The binder covers a mostly β-stranded surface of Rpp29, a ribonuclease P protein from Vulcanisaeta. Aliphatic and aromatic side chains lie exposed along these strands, together with a glutamate and several small polar residues, and an adjoining loop presents a leucine and a threonine. The binder is an antibody Fv, and its residues are numbered sequentially along each chain rather than by an antibody convention.

Target sequence: MSKPLLFKFIETVNCRNKSLNGVSGIVIDETAKTVKVLTLTGSIKVIIKEDCWFYVNINNCTYLVNGRKLILKGGKGKFLNS

Starting design: VH: QVQLQESGPGLVKPSETLSLTCTVSGFSLGFDVLHWVRQAPGKGLEWLGVIFALIETFYNTPFTSRLTISVDTSKNQFSLKLSSVTAADTAVYYCARHGSEDRHHWGQGTLVTVSS VL: EIVLTQSPDFQSVTPKEKVTITCRASQSNGNFLHWYQQKPDQSPKLLIKHSKVLQSGIPSRFSGSGSGTDFTLTINSLEAEDAATYYCQQVRHNQITFGQGTKLEIK

Modelled complex:
Amino acid sequence: MSKPLLFKFIETVNCRNKSLNGVSGIVIDETAKTVKVLTLTGSIKVIIKEDCWFYVNINNCTYLVNGRKLILKGGKGKFLNS
Amino acid sequence: QVQLQESGPGLVKPSETLSLTCTVSGFSLGFDVLHWVRQAPGKGLEWLGVIFALIETFYNTPFTSRLTISVDTSKNQFSLKLSSVTAADTAVYYCARHGSEDRHHWGQGTLVTVSS
Amino acid sequence: EIVLTQSPDFQSVTPKEKVTITCRASQSNGNFLHWYQQKPDQSPKLLIKHSKVLQSGIPSRFSGSGSGTDFTLTINSLEAEDAATYYCQQVRHNQITFGQGTKLEIK
């Protein structure tokens, strides 16, 4: 099953909760609506995709994506760990 | 009981490659955030780079052409190579581990002098 | 490139005083500023994560505040063992930056 953000470097911006802006790190788990991020300073943060915009690093290029567009639909989240 | 220890030559000639190894004891490397940081004598801390073990490496921008950080989980070690060194690279070099749940550890540091 | 500017560079302080160290970031990054303590001839030690979160084993006289670009480390009643250099650190994108340091000495 595809987890498009898994193991990608991301940074949060323009979050509904402003205290979650600037979370930078590697996505270590992904569900349909969330990402779990291991930050550069060792913290683990769970971010609700629709609450933030994300800078996403792919192939040394950085893309700015609305987190609402990153929600997995049509069963793509069926590999979520329980 | 967790410890990190830097090792490598204390003296390196200009234009050569500085090589250091950080040996980790007291736990096995896994999902760890592993850093190299240096400090020139009498100066502040300078971040060199990070490796998310088993995933990816990021370098401080000025070092991207000269710096390689790698991990060997079978030896419980991670390493730094800095090529084309000059006297400006003289510093105490620290390795550091930032794990989840406040498991943060630094080595004691090792001085590397770049001199003819 | 983010630049972190600390104030003061150096301060001579008396035990039991309240000490305030500031860190100003050239670009806003929310609350993702951290504080480290480095005692002479020792490796750095993390004191505070995310501007305000005191780390396990750190005395409660230490606290942090601020967001955006202006951050403060406070030592509410200084002890002699707090003589050290203090660094702020910020993460932005995949880059980590340290401030230049603030050295505290005991009178």
């Amino acid at each position: 099953m595809s987890k498009p953000l898994l193991f990608k470097f991301i940074e949060t911006v323009n979050c509904r909760n402003k205290s979650l802006n600037g979370v930078s790190g590697i996505v270590i788990d992904e569900t349909a609506k969330t990402v779990k991020v291991l930050t550069l300073t060792g913290s683990i943060k769970v971010i609700i995709k629709e609450d933030c915009w994300f800078y996403v690093n792919i192939n040394n290029c950085t893309y700015l994506v609305n987190g609402r567009k990153l929600i997995l639909k049509g069963g793509k989240g069926k590999f979520l760990n329980s | 009981q967790v410890q990190l220890q830097e090792s490598g030559p204390g003296l390196v000639k200009p234009s050569e490659t500085l090589s250091l190894t950080c040996t980790v004891s007291g736990f096995s490397l896994g999902f760890d955030v592993l850093h190299w940081v240096r400090q020139a004598p009498g100066k502040g801390l300078e971040w060199l780079g990070v490796i998310f073990a088993l995933i990816e490496t990021f370098y401080n921008t000025p070092f991207t052409s000269r710096l390689t950080i790698s991990v060997d989980t079978s030896k419980n070690q991670f390493s730094l190579k800095l090529s084309s060194v000059t006297a400006a690279d003289t510093a105490v070099y620290y390795c550091a581990r930032h794990g989840s749940e406040d498991r943060h550890h630094w080595g004691q540091g090792t001085l590397v002098t770049v001199s003819s | 490139e983010i630049v972190l500017t600390q104030s003061p560079d150096f301060q001579s302080v008396t035990p039991k005083e309240k000490v305030t160290i500031t860190c100003r970031a050239s670009q806003s990054n929310g609350n993702f500023l951290h504080w480290y303590q480095q005692k002479p001839d020792q490796s750095p030690k993390l004191l505070i994560k995310h501007s305000k979160v005191l780390q396990s084993g750190i005395p409660s006289r230490f606290s942090g505040s601020g967001s955006g670009t202006d951050f403060t480390l406070t030592i509410n009643s200084l002890e002699a063992e707090d003589a050290a250099t203090y660094y702020c650190q910020q993460v932005r994108h995949n880059q980590i930056t340290f401030g230049q340091g603030t050295k505290l000495e005991i009178k």

All structures and outcomes here reflect how a computer model sees the interface, and none comes from an experiment. Each mutant is built on the running best and compared with it, beginning with the starting design.

Light-chain N94E is predicted to bind far worse. The original asparagine, in CDR-L3, rests against target F9, whereas the mutant cannot be placed on the target with confidence. A plausible reason is the cost of bringing a charged carboxylate, which needs water or a polar partner, up against a hydrophobic surface.

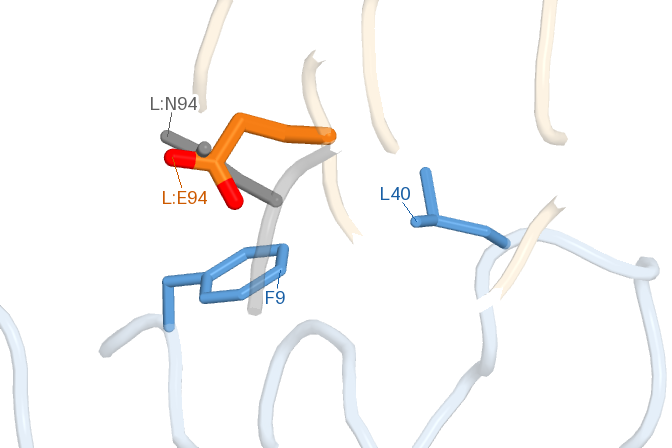
Light-chain N94E is shown with the old side chain in gray, the new one in orange, and target F9 and L40 in blue. Here and below, any dashes link polar atoms that lie close in one sampled model; some don't hold up in repeat predictions, and the text doesn't count them.

Heavy-chain S100V leaves predicted binding about the same. Serine and valine at this CDR-H3 position both lie against target I44, so the more hydrophobic side chain finds no new partner. The serine stays.

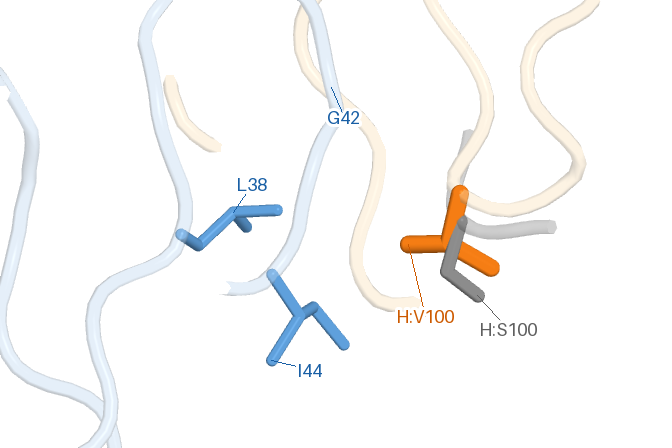
Heavy-chain S100V is shown with target L38, G42 and I44.

For heavy-chain I55V + light-chain N29V, the predicted effect is strongly negative. Heavy-chain I55, in CDR-H2, contacts target F7 and I26, while light-chain N29, in CDR-L1, only grazes target E11 and G22. One mutation shortens a hydrophobic side chain and the other removes a polar amide. The mutant has no reliable binding orientation, and the loss cannot be assigned to either change.

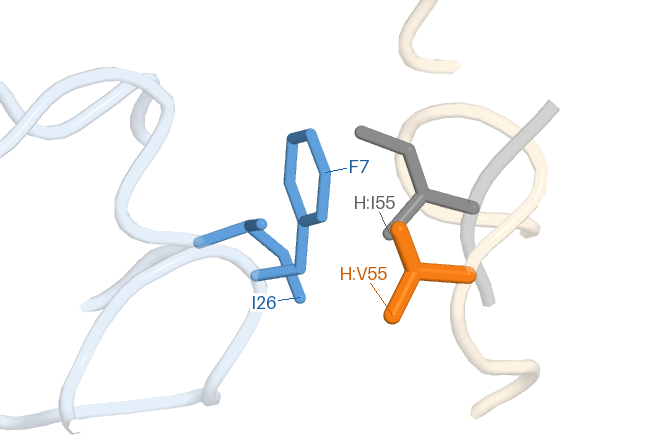
Heavy-chain I55V is overlaid on the earlier design's pose beside target F7 and I26.

Heavy-chain V50W + light-chain V91E is predicted to bind worse. The valines, in CDR-H2 and CDR-L3 respectively, both touch L40 in the target loop, and after their replacement the model of the complex is uncertain. Tryptophan may crowd that leucine, and glutamate may bury a charge beside it, but this mutant does not separate the possibilities.

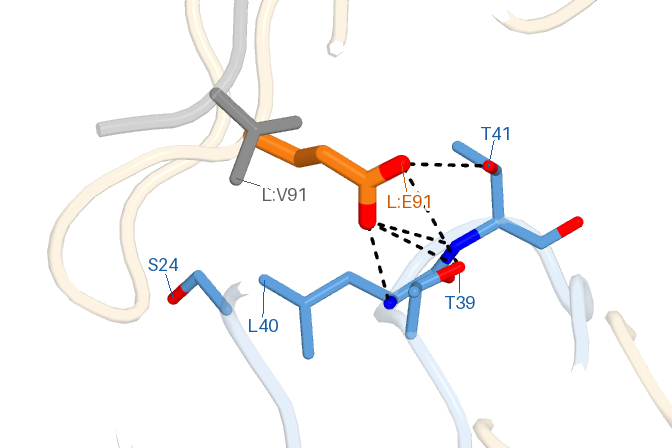
Light-chain V91E is shown with target S24, T39, L40 and T41.

The combination heavy-chain H35W + G99Q + S100F + light-chain N94M has a large negative predicted effect. In the running best, heavy-chain H35 of CDR-H1 hydrogen-bonds to the backbone of target L40, heavy-chain G99 and S100 sit by target G42 and I44, and light-chain N94 meets target F9. Every replacement adds bulk, so crowding is a reasonable guess, although no dependable structure is available to support it.

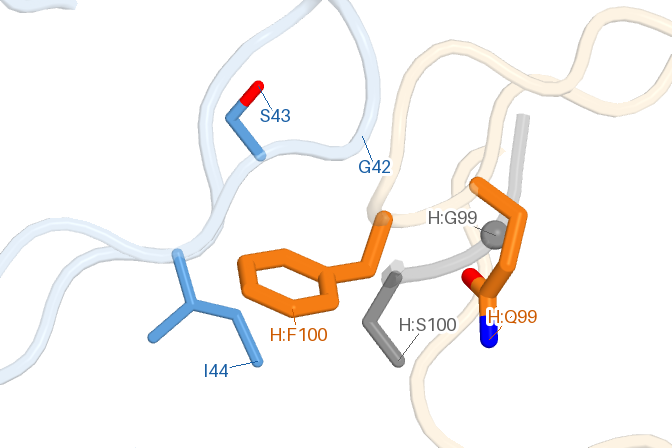
Heavy-chain G99Q + S100F is shown with target G42, S43 and I44.

Heavy-chain V50M is predicted to bind far worse. Valine contacts target L40, but with methionine the Fv has no well-defined position on the target. Both side chains are hydrophobic, which suggests that length or shape matters in the space next to this leucine.

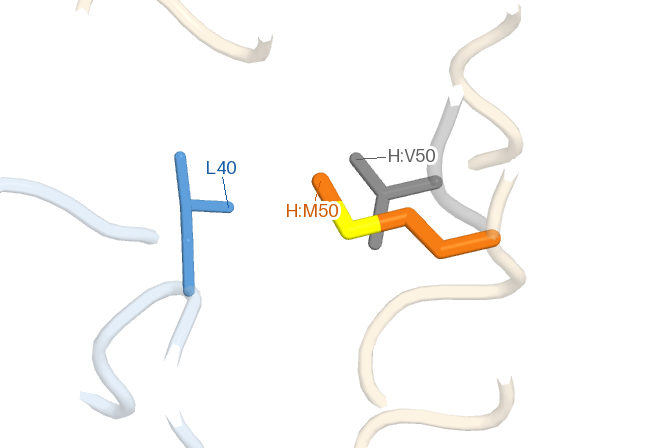
Heavy-chain V50M is shown with target L40.

With heavy-chain H35F + F52R + F58V + light-chain I96L, predicted binding is much worse. Heavy-chain F52 originally spans target I26, L38, T39 and L40, heavy-chain F58 covers target F9 and I26, and light-chain I96 touches target L40. The mutations take both rings out of these CDR-H2 positions, put a charge on a largely nonpolar patch and remove the hydrogen-bonding group of heavy-chain H35. Any of these could contribute, and the new contacts are too uncertain to interpret.

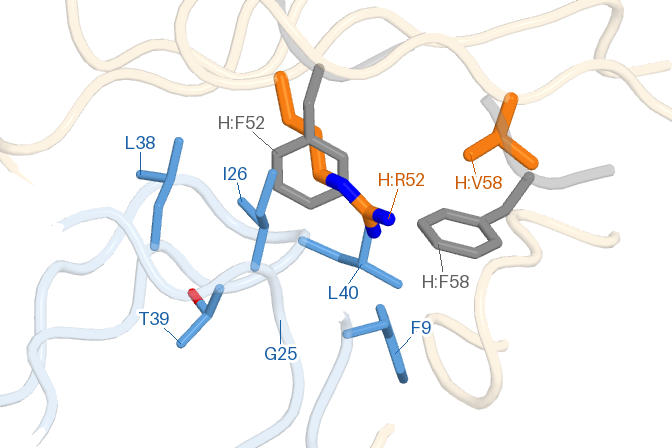
Heavy-chain F52R + F58V is shown with target F9, I26, L38, T39 and L40.

Heavy-chain E56V is essentially neutral in the prediction. The CDR-H2 glutamate only brushes target F7 and I26, and valine makes no consistent contact at all, while neighboring heavy-chain I55 loses its contact with target I26. Removing the charge appears to gain nothing when the replacement does not engage the surface. The mutation is not kept.

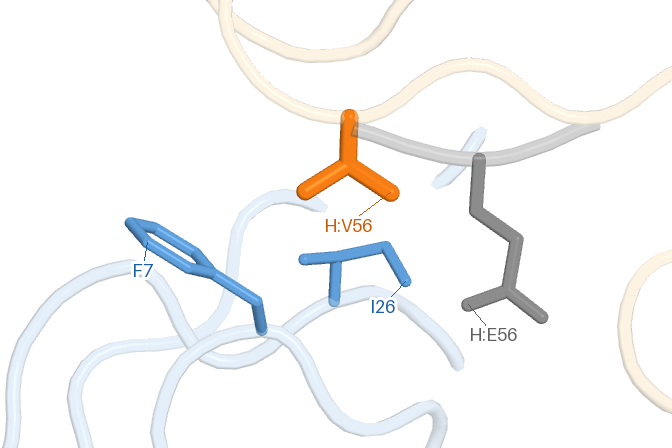
Heavy-chain E56V is shown with target F7 and I26.

The predicted effect of heavy-chain V50L is strongly negative. As with methionine, the valine contact with target L40 gives way to a poorly defined complex, even though leucine adds just one carbon. Every mutant with a larger residue here has fared worse, consistent with a tight space suited to a compact, β-branched side chain. The contacts do not explain why the tryptophan-containing double mutant suffers less.

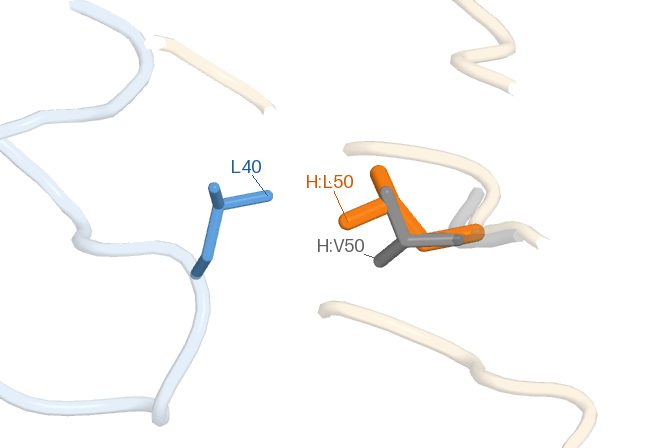
Heavy-chain V50L is overlaid on the earlier design's pose beside target L40.

Heavy-chain F58L is predicted to bind better and replaces the starting design as the running best. Phenylalanine contacts target F9 and I26, whereas leucine contacts target F9 and L40. Heavy-chain E56 also comes to rest against target F9. The branched side chain may fit the space between the target's strand and loop better than a flat ring does.

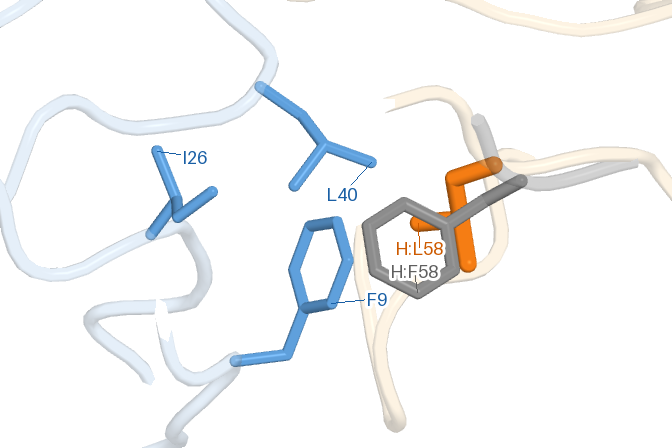
Heavy-chain F58L is shown with target F9, I26 and L40.

Light-chain H93G makes predicted binding far worse. This CDR-L3 histidine lies against target Y55 and forms a backbone hydrogen bond with target E11, and the glycine mutant yields no trustworthy arrangement. Glycine removes the ring, and its flexibility may also unsettle the backbone that makes the hydrogen bond.

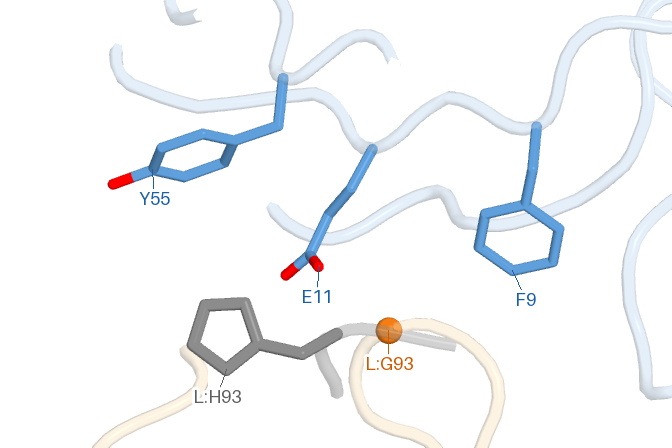
Light-chain H93G is shown with target F9, E11 and Y55.

For heavy-chain I55D + H98F + light-chain N31S + F32N, the predicted effect is positive, and all four mutations are carried forward. Heavy-chain D55 gives up the isoleucine's contacts with target F7 and I26, while heavy-chain F98, in CDR-H3, meets target T41 as the histidine did. In CDR-L1, light-chain S31 loses a marginal contact with target S19, and light-chain N32 only skims target N21 and G22, where phenylalanine lay against target G22 and V23.

The gains appear at unmutated positions. Heavy-chain H35 now nestles against target L40, heavy-chain L54 reaches target F7, and light-chain N94 hydrogen-bonds to the backbone of target I10, although heavy-chain F52 loses target T39. A small resettling of the interface may explain the result, but no single mutation can be credited. The tolerance of aspartate at heavy-chain position 55 also hints that light-chain N29V was the more harmful member of its earlier pair.

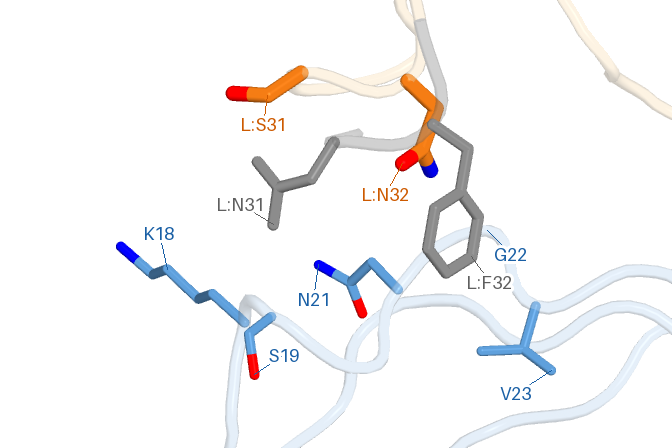
Light-chain N31S + F32N is shown with target K18, S19, N21, G22 and V23.

Heavy-chain E56I is predicted to bind better and becomes the running best. Glutamate by now contacts target F9 and I26, and isoleucine keeps both while adding target F7. Light-chain N94 also gains a contact with target L40. A nonpolar side chain plausibly suits this patch if it reaches it. The neutral result for valine could reflect its shorter length or the different design in which it was tried.

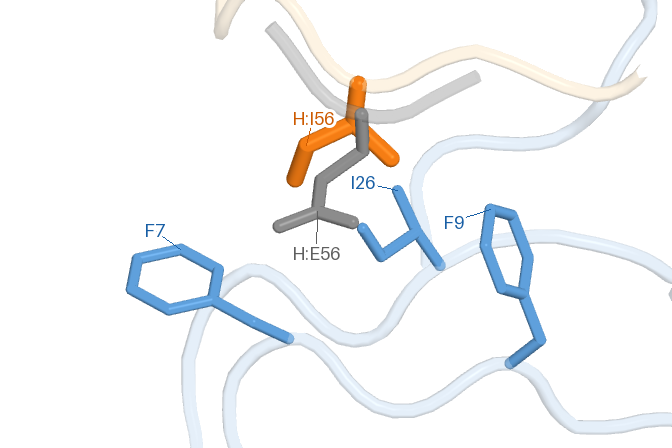
Heavy-chain E56I is shown with target F7, F9 and I26.

Heavy-chain A53L + I56K has a positive predicted effect, and both mutations are kept. Alanine, in CDR-H2, has no stable contact, but leucine extends across target F7, I26, I28 and L38. Lysine retains target F7 and I26, presumably through its aliphatic stem, and gives up target F9. Nearby, heavy-chain F52 regains target T39 and heavy-chain L54 loses target F7. The leucine's new hydrophobic coverage is an attractive explanation, although neither mutation is tested alone.

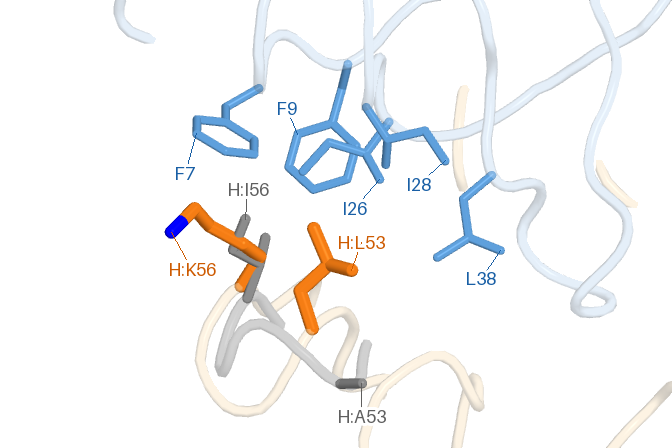
Heavy-chain A53L + I56K is shown with target F7, F9, I26, I28 and L38.

Light-chain N94E, now made on this running best, is predicted to bind worse. Here the asparagine touches target F9 and L40 and hydrogen-bonds to the backbone of target I10 and G25. Glutamate keeps only target F9, and heavy-chain H35 loses its close packing with target L40. An amide can both donate and accept hydrogen bonds, whereas a carboxylate only accepts them and is costly to bury, which may explain why asparagine is preferred in both backgrounds.

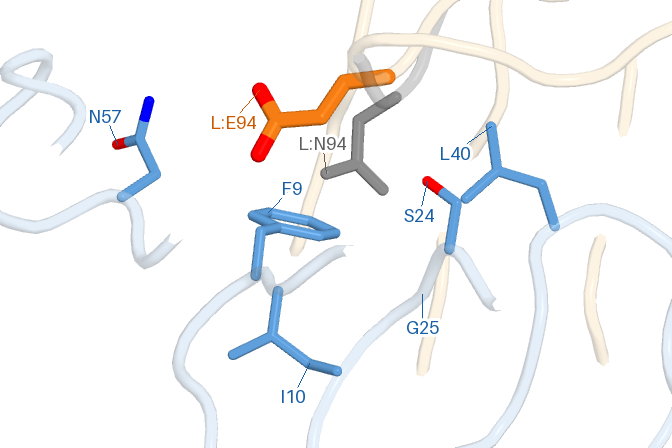
Light-chain N94E is shown with target F9, I10, S24, G25, L40 and N57.

Heavy-chain F31Y makes little difference to predicted binding and is not retained. The CDR-H1 phenylalanine sits at the fringe of target I28 and L38, and tyrosine makes fuller contact with target I28. Light-chain K49, in the framework, gains a hydrogen bond to the backbone of target T41, but heavy-chain L53 loses target L38. These shifts may roughly cancel.

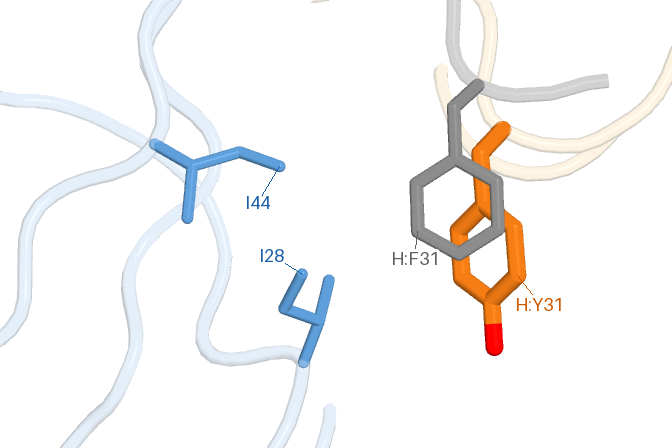
Heavy-chain F31Y is shown with target I28 and I44.

The best design overall carries heavy-chain A53L + I55D + E56K + F58L + H98F + light-chain N31S + F32N. It is predicted to bind far better than the starting design, and its interface is modelled with confidence.

Final design: VH: QVQLQESGPGLVKPSETLSLTCTVSGFSLGFDVLHWVRQAPGKGLEWLGVIFLLDKTLYNTPFTSRLTISVDTSKNQFSLKLSSVTAADTAVYYCARFGSEDRHHWGQGTLVTVSS VL: EIVLTQSPDFQSVTPKEKVTITCRASQSNGSNLHWYQQKPDQSPKLLIKHSKVLQSGIPSRFSGSGSGTDFTLTINSLEAEDAATYYCQQVRHNQITFGQGTKLEIK

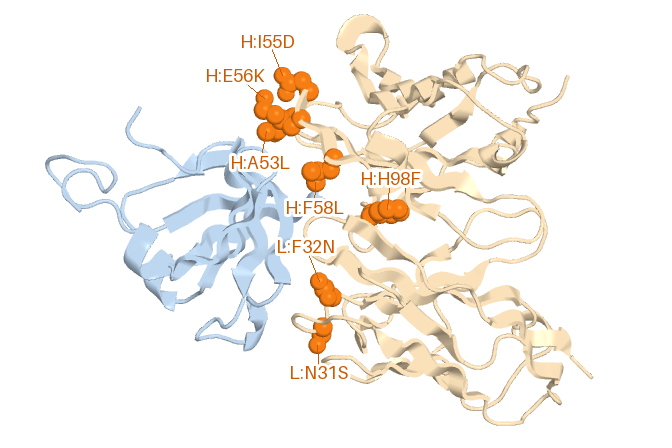
The whole final complex is shown with the target in pale blue, the binder in pale orange and the side chains that differ from the start as orange spheres.

Against this target, the predictions favor a close, uncharged enclosure for target L40, formed by heavy-chain V33, H35, F52 and L58 with light-chain V91, N94 and I96. They also favor hydrophobic coverage of target F7, F9, I26, I28 and L38 by CDR-H2. The best design supplies this with an aromatic ring at heavy-chain position 52, leucines at 53 and 58, and a side chain at 56 with enough aliphatic length to reach the surface. The polar contacts to preserve are those of heavy-chain H35 and light-chain N94 with the target backbone, and those of light-chain N29, R92 and H93 with target E11, including the arginine's salt bridge. Among these polar positions, only light-chain 93 and 94 are probed by single mutations.

The predictions are indifferent to heavy-chain S100V and F31Y. They argue against enlarging heavy-chain V50, reducing light-chain H93 to glycine, or replacing the neutral amide of light-chain N94 with glutamate.